Designing a minibinder against a STAS/SEC14 domain protein

A lysine stands among valine, leucine and methionine side chains on one helix of our target, a STAS/SEC14 domain-containing protein from Sphingomonadaceae. That helix, with nearby loops and strands, forms the site for a 94-residue minibinder. Every structure and every effect on binding described here is predicted by computation, and none is measured.

Target sequence: MMGAFDVSYDAGRRRVRIVVKGYLSPSEVSAFAATLNAAVRNAGSDFDGIVESLDFPVQTNEVADMLGMLGQGIMSRMTGRVAVVVASVLNKMQVDRTLANPRLRVFRTLAEAEHWLDTPTTEAT

Starting binder sequence: SDDFDDDDLDPNEPLSDDQQALMAEMEPLMMGPDGERVMDQYLNVLRGKPAKLPSGEARRHAERLKKLSPEEKKKMARQIKLYRRHHREMKAQQ

The two are predicted to dock like this:
Amino acid sequence: MMGAFDVSYDAGRRRVRIVVKGYLSPSEVSAFAATLNAAVRNAGSDFDGIVESLDFPVQTNEVADMLGMLGQGIMSRMTGRVAVVVASVLNKMQVDRTLANPRLRVFRTLAEAEHWLDTPTTEAT
Amino acid sequence: SDDFDDDDLDPNEPLSDDQQALMAEMEPLMMGPDGERVMDQYLNVLRGKPAKLPSGEARRHAERLKKLSPEEKKKMARQIKLYRRHHREMKAQQ
Repeated sequence: MMGAFDVSYDAGRRRVRIVVKGYLSPSEVSAFAATLNAAVRNAGSDFDGIVESLDFPVQTNEVADMLGMLGQGIMSRMTGRVAVVVASVLNKMQVDRTLANPRLRVFRTLAEAEHWLDTPTTEAT
Repeated sequence: SDDFDDDDLDPNEPLSDDQQALMAEMEPLMMGPDGERVMDQYLNVLRGKPAKLPSGEARRHAERLKKLSPEEKKKMARQIKLYRRHHREMKAQQ
């Protein structure tokens, strides 16, 4: 499956939405990083993120490490929470290895992730 | 503790891409309805113990696991044990 990504910003919810699919090459990760960095530059710092990765197989170690560095960099510049939606335990393990953060949580379904982000931080934690 | 000496393994070292691909081939069976039993059987294979695999696909995975070097077997066994823990955690959230 060829790699693909989409980044959009929901201003009403102050939420950056990311969809990733397939296998990303390093050059595709670079393009994704540029798109995501531009999106967060326009969103300020007070926003949440949601990553829909239901059709996103475990990536090579090189790509996983690149994505982890990207995520660490973005999360250091934002104050909100990040929900990552995965279809497999292997993806959860890869996210946990490369992007550990107290404001990041992994979910099995989009509905659970959205509920968590919709819940005020004092109740969610 | 378990049958493997993995005290000298780097806790953050991932599987090689080839071993990760094998793990990905195994995952549909490990996430399936008999998944915990399948994981236990793969661990038996890695330990050199008798194993009863439920399908031809699982037996083909077992043959590939048997061919791993001792160090590769230690890394794979650690990953299957981590997988089992994460799987149980995700199941408990339901």

All mutations are in the binder. Each candidate is made from, and compared with, the current lead, which at first is the starting design.

1. Problem: What happens with Pro14Thr, in the loop before the binder's first helix? Solution: Predicted binding is much weaker. Pro14 rests against the target's Asn61 and Arg97, whereas with threonine the calculation finds no reliable placement for the binder. A polar hydroxyl may be a poor substitute for proline's nonpolar surface.

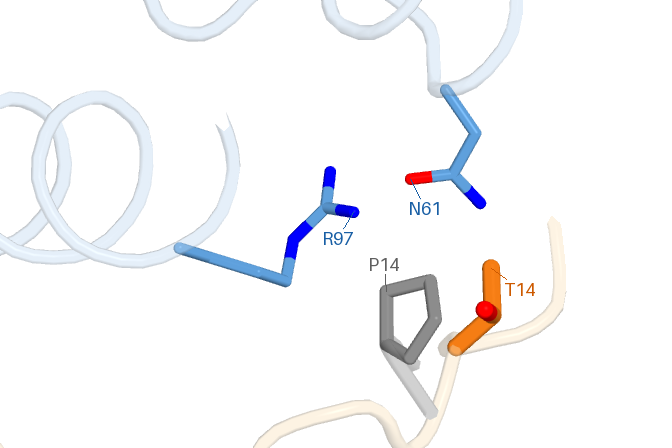
Pro14Thr is overlaid on the earlier pose near Asn61 and Arg97, with the old side chain gray, the new one orange and target residues blue. Throughout, dashed lines are the polar contacts of just the one model drawn; some don't hold up in repeat predictions, and the text doesn't count them.

2. Problem: How does Met23Phe, in the first helix, fare? Solution: It scores far below the current lead. Met23 lies against the target's Leu90, and the mutant has no dependable pose. Both side chains are hydrophobic, so the trouble is probably shape: methionine can bend around a neighbor where a rigid ring cannot.

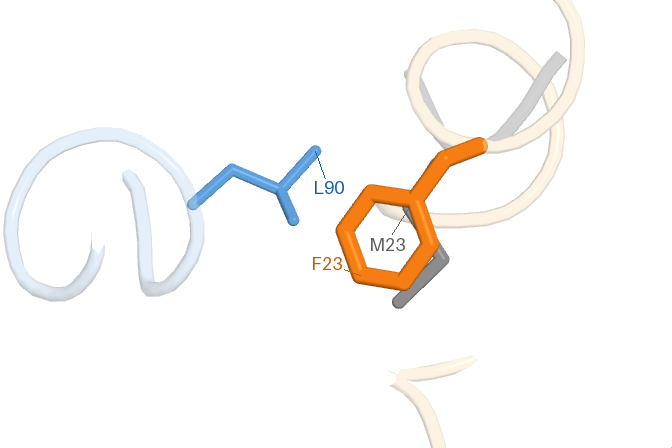
Met23Phe is overlaid on the earlier pose beside the target's Leu90.

3. Problem: What if Pro14Asp is combined with Gln94Tyr, at the binder's C-terminus? Solution: The pair is strongly disfavored by the calculation. Pro14 touches the target's Asn61 and Arg97, and Gln94 its Arg108, but the mutant's position is too uncertain to assign new contacts. Another polar residue at 14 echoes the threonine result, although tyrosine may share the blame.

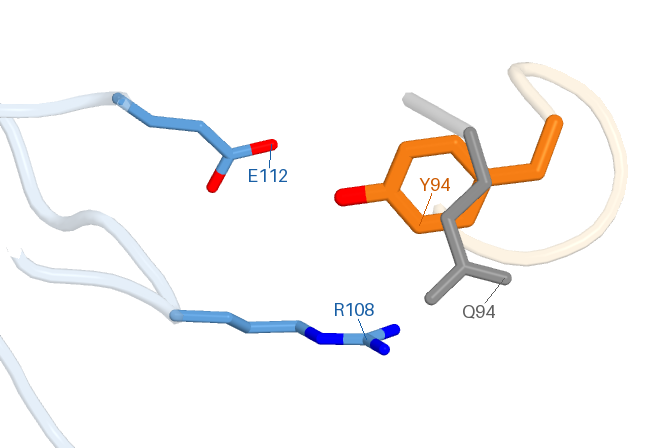
Gln94Tyr is overlaid on the earlier pose near the target's Arg108 and Glu112.

4. Problem: What does Glu27Ala, in the first helix, do? Solution: It is predicted to destabilize the complex severely, leaving no convincing pose. Glu27 hydrogen-bonds to the target's Ser88 and to the backbone of its Val89 and Leu90, while nestling against Ser88 and Leu90. Backbone NH groups at the start of a helix are natural partners for a carboxylate, so alanine probably removes an anchor.

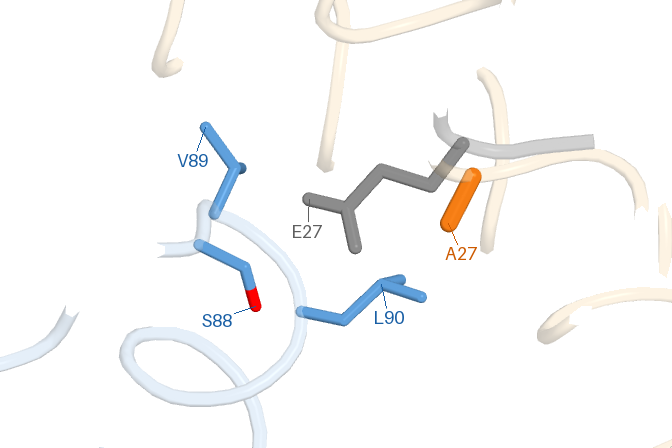
Glu27Ala is overlaid on the earlier pose beside the target's Ser88, Val89 and Leu90.

5. Problem: What follows from Met90Phe, in the binder's fourth helix? Solution: Predicted binding is stronger, and this candidate becomes the current lead. Met90 touches the target's Val89, Lys92 and Arg108. Phenylalanine keeps these partners and reaches Val86, Val106 and Phe107 on the target's strands, while the binder's Gln93 gains a hydrogen bond to the Val106 backbone. The ring seems to suit this largely nonpolar patch better than flexible methionine does.

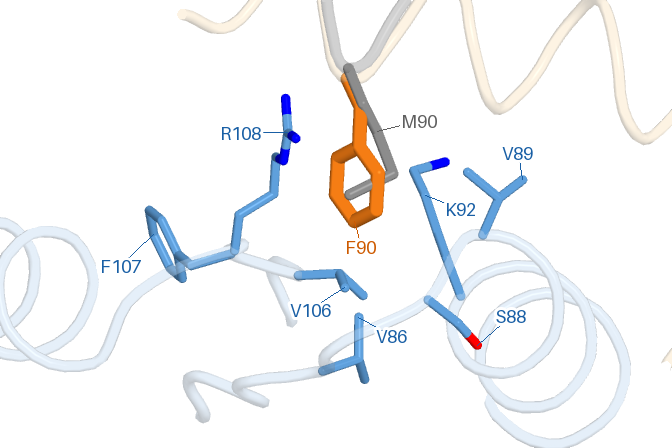
Met90Phe is shown with the target's Val86, Ser88, Val89, Lys92, Val106, Phe107 and Arg108.

6. Problem: How do Pro14Ile and Gln20Leu, in the early loop and first helix, perform together? Solution: They score above the current lead, and both are carried forward. Ile14 stays against the target's Arg97 but lets go of Asn61, and Leu20 meets the target's Val58 as glutamine did. Nonpolar side chains plausibly suit valine and the hydrocarbon stem of arginine, but neither mutation can be credited alone.

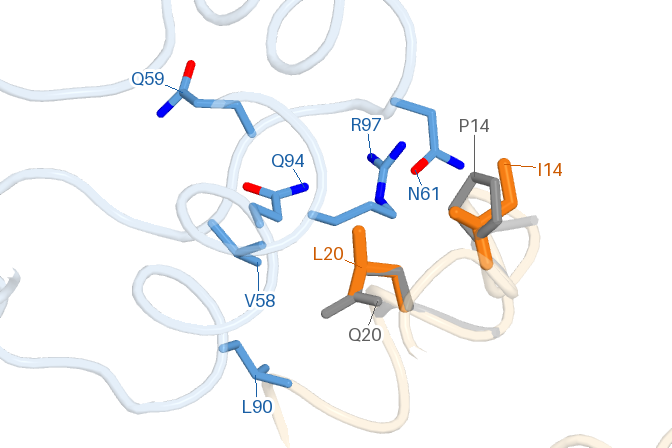
Gln20Leu and Pro14Ile are shown with the target's Val58, Gln59, Asn61, Leu90, Gln94 and Arg97.

7. Problem: What comes of Gly56Pro, in the third helix, with Lys91Arg, in the fourth? Solution: Predicted binding is essentially unchanged, and the current lead stays. Position 56 has no lasting contact with the target before or after. Lys91 only grazes the target's Arg108, and arginine settles on no partner, so the interface has little to lose.

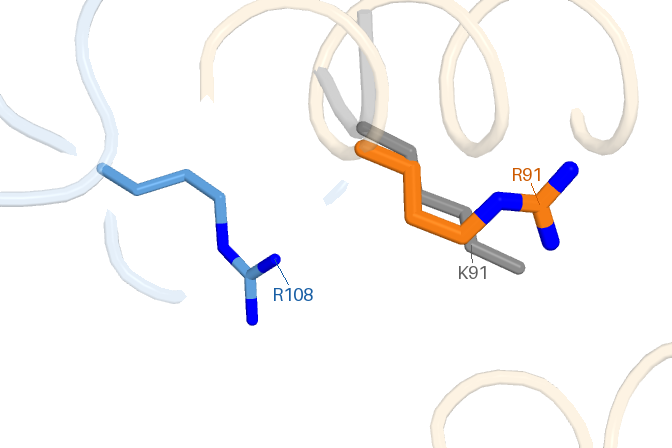
Lys91Arg is shown near the target's Arg108.

8. Problem: And Lys91Arg by itself? Solution: It scores about level with the current lead and is not kept. Again the faint touch on the target's Arg108 disappears with nothing in its place. The similar result with and without Gly56Pro suggests that neither mutation matters much.

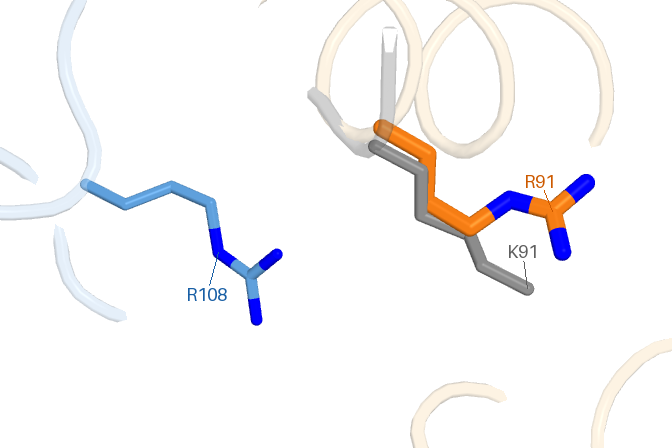
Lys91Arg, as a single mutation, is shown near the target's Arg108.

9. Problem: What is the effect of Glu27Arg together with Phe90Trp? Solution: Predicted binding is far weaker, and no trustworthy pose emerges. Arginine cannot accept the hydrogen bonds that Glu27 takes from the start of the target's helix. Tryptophan may also crowd the patch around the target's Val106, but losing Glu27 could be enough by itself, as alanine shows.

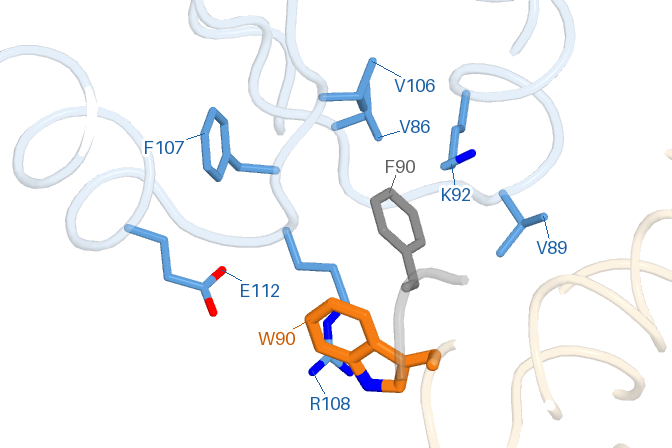
Phe90Trp is overlaid on the earlier pose with the target's Val86, Val89, Lys92, Val106, Phe107, Arg108 and Glu112.

10. Problem: How does Met23Phe behave in the current lead? Solution: It is heavily disfavored by the calculation. This time there is a pose to inspect, in which Phe23 keeps methionine's contact with the target's Leu90 and adds its Val89. However, the binder's Phe90 loses that valine, and its Gln93 loses the hydrogen bond to the target's Val106 backbone. The ring appears to gain a local contact by shifting the fourth helix out of place.

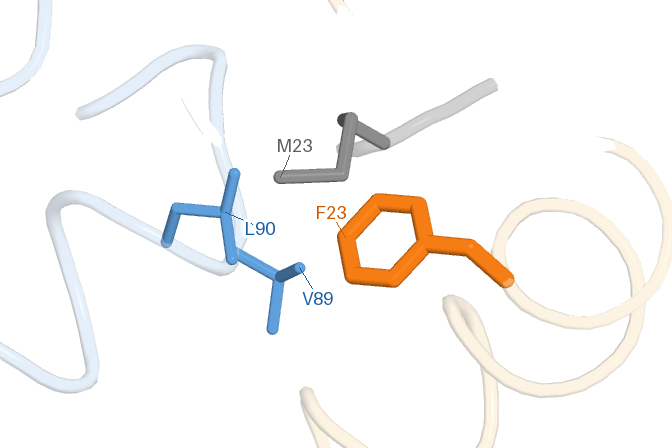
Met23Phe is shown with the target's Val89 and Leu90, the old binder being overlaid on the new pose.

11. Problem: What about Glu27Val with Glu89Ile, in the first and fourth helices? Solution: Together they are predicted to destabilize the complex greatly, and the binder's placement becomes uncertain. Valine cannot make Glu27's hydrogen bonds, and isoleucine cannot form Glu89's salt bridge to the target's Lys92. Any relief from removing a negative charge near the target's Asp96 seems outweighed, though we cannot divide the cost between the mutations.

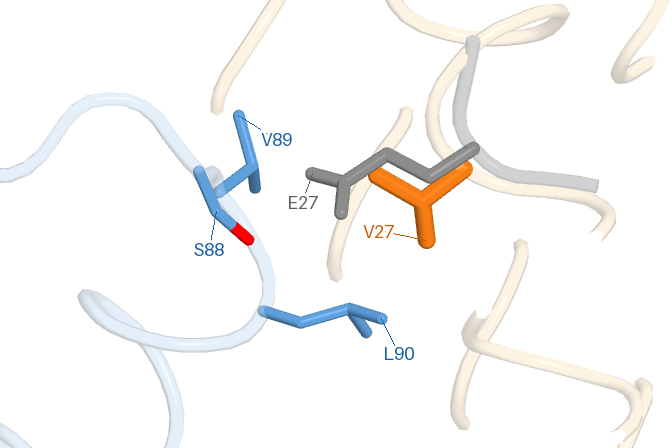
Glu27Val is overlaid on the earlier pose beside the target's Ser88, Val89 and Leu90.

12. Problem: Where does Met30Phe, in the first helix, combined with Phe90Leu leave us? Solution: The pair is favored by the calculation and becomes the current lead. Position 30 makes no persistent target contact with either side chain. The binder's new Leu90 retains the target's Lys92, Val106 and Arg108 but gives up Val86, Val89 and Phe107. The binder's Leu20 and Met31 also lose the target's Val58 and Val89, respectively. These contacts do not explain the gain, which could come from either mutation or both.

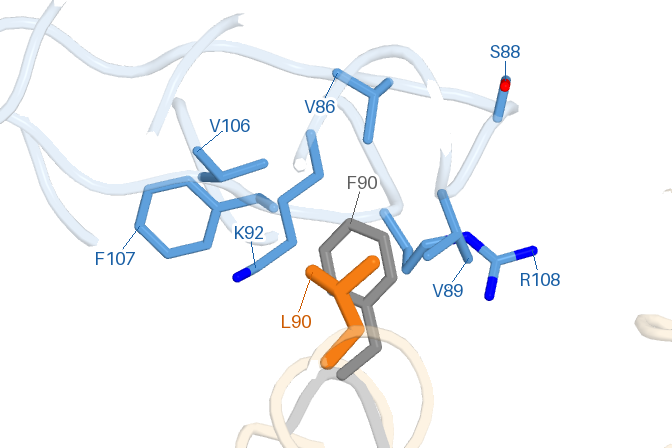
Phe90Leu is shown with the target's Val86, Ser88, Val89, Lys92, Val106, Phe107 and Arg108.

13. Problem: How does the complex respond to Asp17Lys, in the first helix, plus Gln79Ile, in the fourth? Solution: The candidate scores far below the current lead, with no well-defined pose. Asp17 sits against the target's Thr60 and hydrogen-bonds to both the backbone and side chain of Asn61, while Gln79 merely brushes the target's Met93. Replacing a short acceptor with a long, positive donor is the likelier culprit, though it is not tested alone.

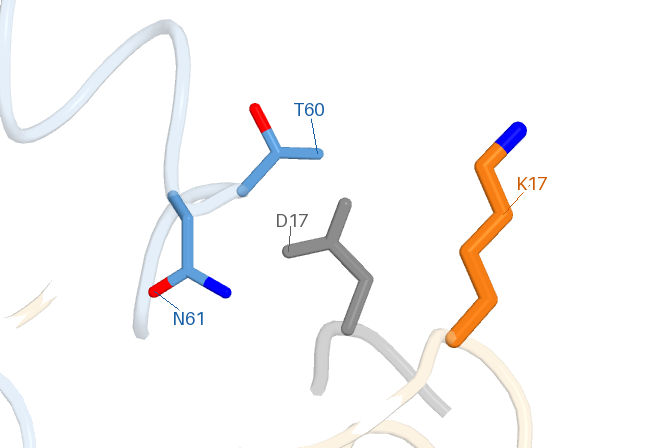
Asp17Lys is overlaid on the earlier pose beside the target's Thr60 and Asn61.

14. Problem: What do Asp17Asn and Leu90Asn do as a pair? Solution: They make predicted binding much weaker. Asn17 preserves aspartate's contacts with the target's Thr60 and Asn61. Asn90, however, leaves the target's Lys92 and Val106 and only skims Val89 and Arg108. The binder's His86 loses its hydrogen bonds to the target's Lys92 and Asp96, along with its packing on Asp96. New contacts, from His86 to the target's Val89 and from Leu20 to its Val58, do not compensate. A polar amide on the nonpolar patch looks responsible, although the lost charge at 17 may contribute.

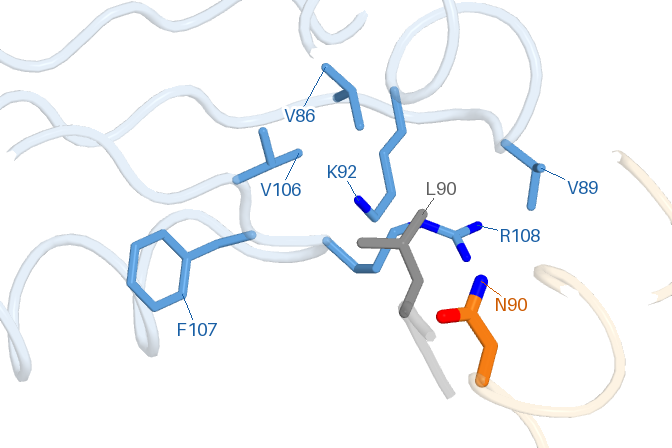
Leu90Asn is shown with the target's Val86, Val89, Lys92, Val106, Phe107 and Arg108.

15. Problem: What if Leu90Asn is paired with Gln94His instead? Solution: This too is strongly disfavored by the calculation. Asn90 again makes only glancing contact, His86 loses the same hydrogen bonds, and the same contacts with the target's Val58 and Val89 appear. His94 drops glutamine's contact with the target's Arg108, and Glu27 no longer packs against its Ser88. Similar damage with different companion mutations points toward Asn90, without isolating it.

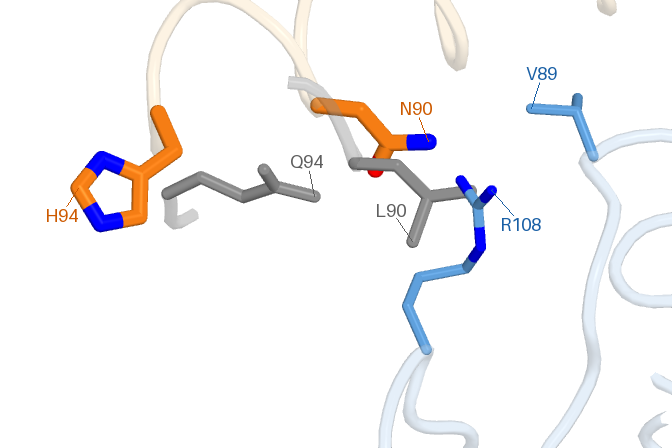
Leu90Asn and Gln94His are shown with the target's Val89 and Arg108, the old binder being overlaid on the new pose.

16. Problem: What does reversing a charge with Glu89Arg, in the fourth helix, bring? Solution: It is predicted to destabilize the complex, so the current lead stays. Glu89 forms a salt bridge with the target's Lys92 while lying near its like-charged Asp96. Arginine could in principle pair with that aspartate, but it holds no steady contact. The salt bridge appears to be worth more than the nearby repulsion costs.

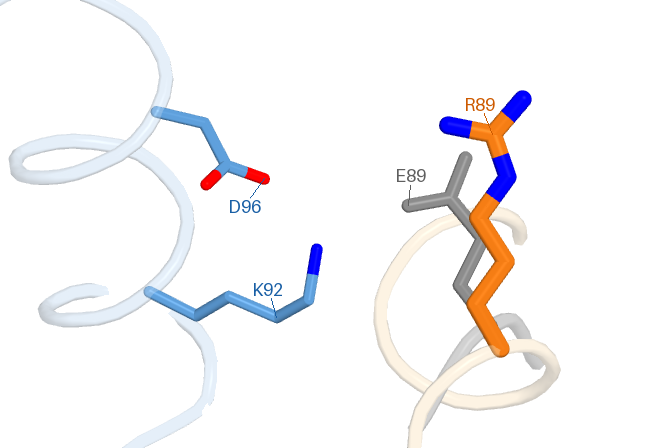
Glu89Arg is shown with the target's Lys92 and Asp96.

The best design overall is candidate 12, which carries Pro14Ile, Gln20Leu, Met30Phe and Met90Leu relative to the start. Its predicted binding is far stronger than the starting design's, and its interface is modelled with confidence.

Final binder sequence: SDDFDDDDLDPNEILSDDQLALMAEMEPLFMGPDGERVMDQYLNVLRGKPAKLPSGEARRHAERLKKLSPEEKKKMARQIKLYRRHHRELKAQQ

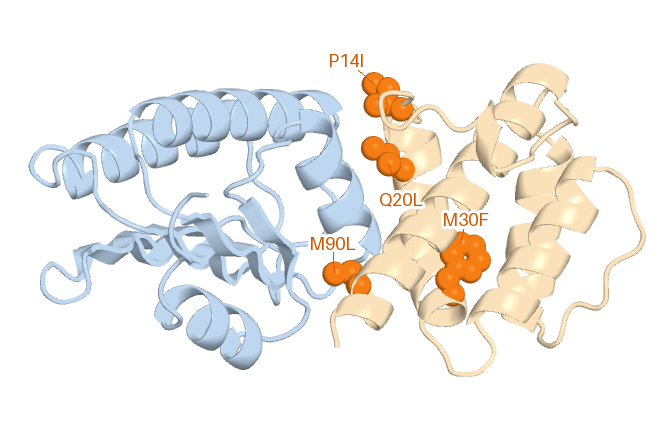
The whole final complex is shown with the target pale blue, the binder pale orange and the side chains that differ from the start as orange spheres.

What does this target want from a binder? The predictions favor glutamate at binder position 27, capping the target helix at Ser88, Val89 and Leu90, and flexible methionine at 23 against that leucine. At binder position 90 they favor a hydrophobic side chain, leucine or phenylalanine, facing the target's Lys92, Val106 and Arg108. The binder's Glu89 and His86 supply polar partners for the target's Lys92. Its Tyr83, Leu82 and His87 cover the nonpolar face of the same helix, though they are never varied.

Toward the edges, the favored design places nonpolar Ile14 against the target's Asn61 and Arg97, and uses Asp17 and the Leu15 backbone to hydrogen-bond to Asn61. At the other end, its Gln93 bonds to the target's Val106 backbone and its Gln94 rests on Arg108.

The predictions argue against replacing the binder's Glu27, or putting threonine at 14, phenylalanine at 23 or arginine at 89. On the less direct evidence of paired mutations, they also disfavor aspartate at 14, lysine at 17 and asparagine at 90.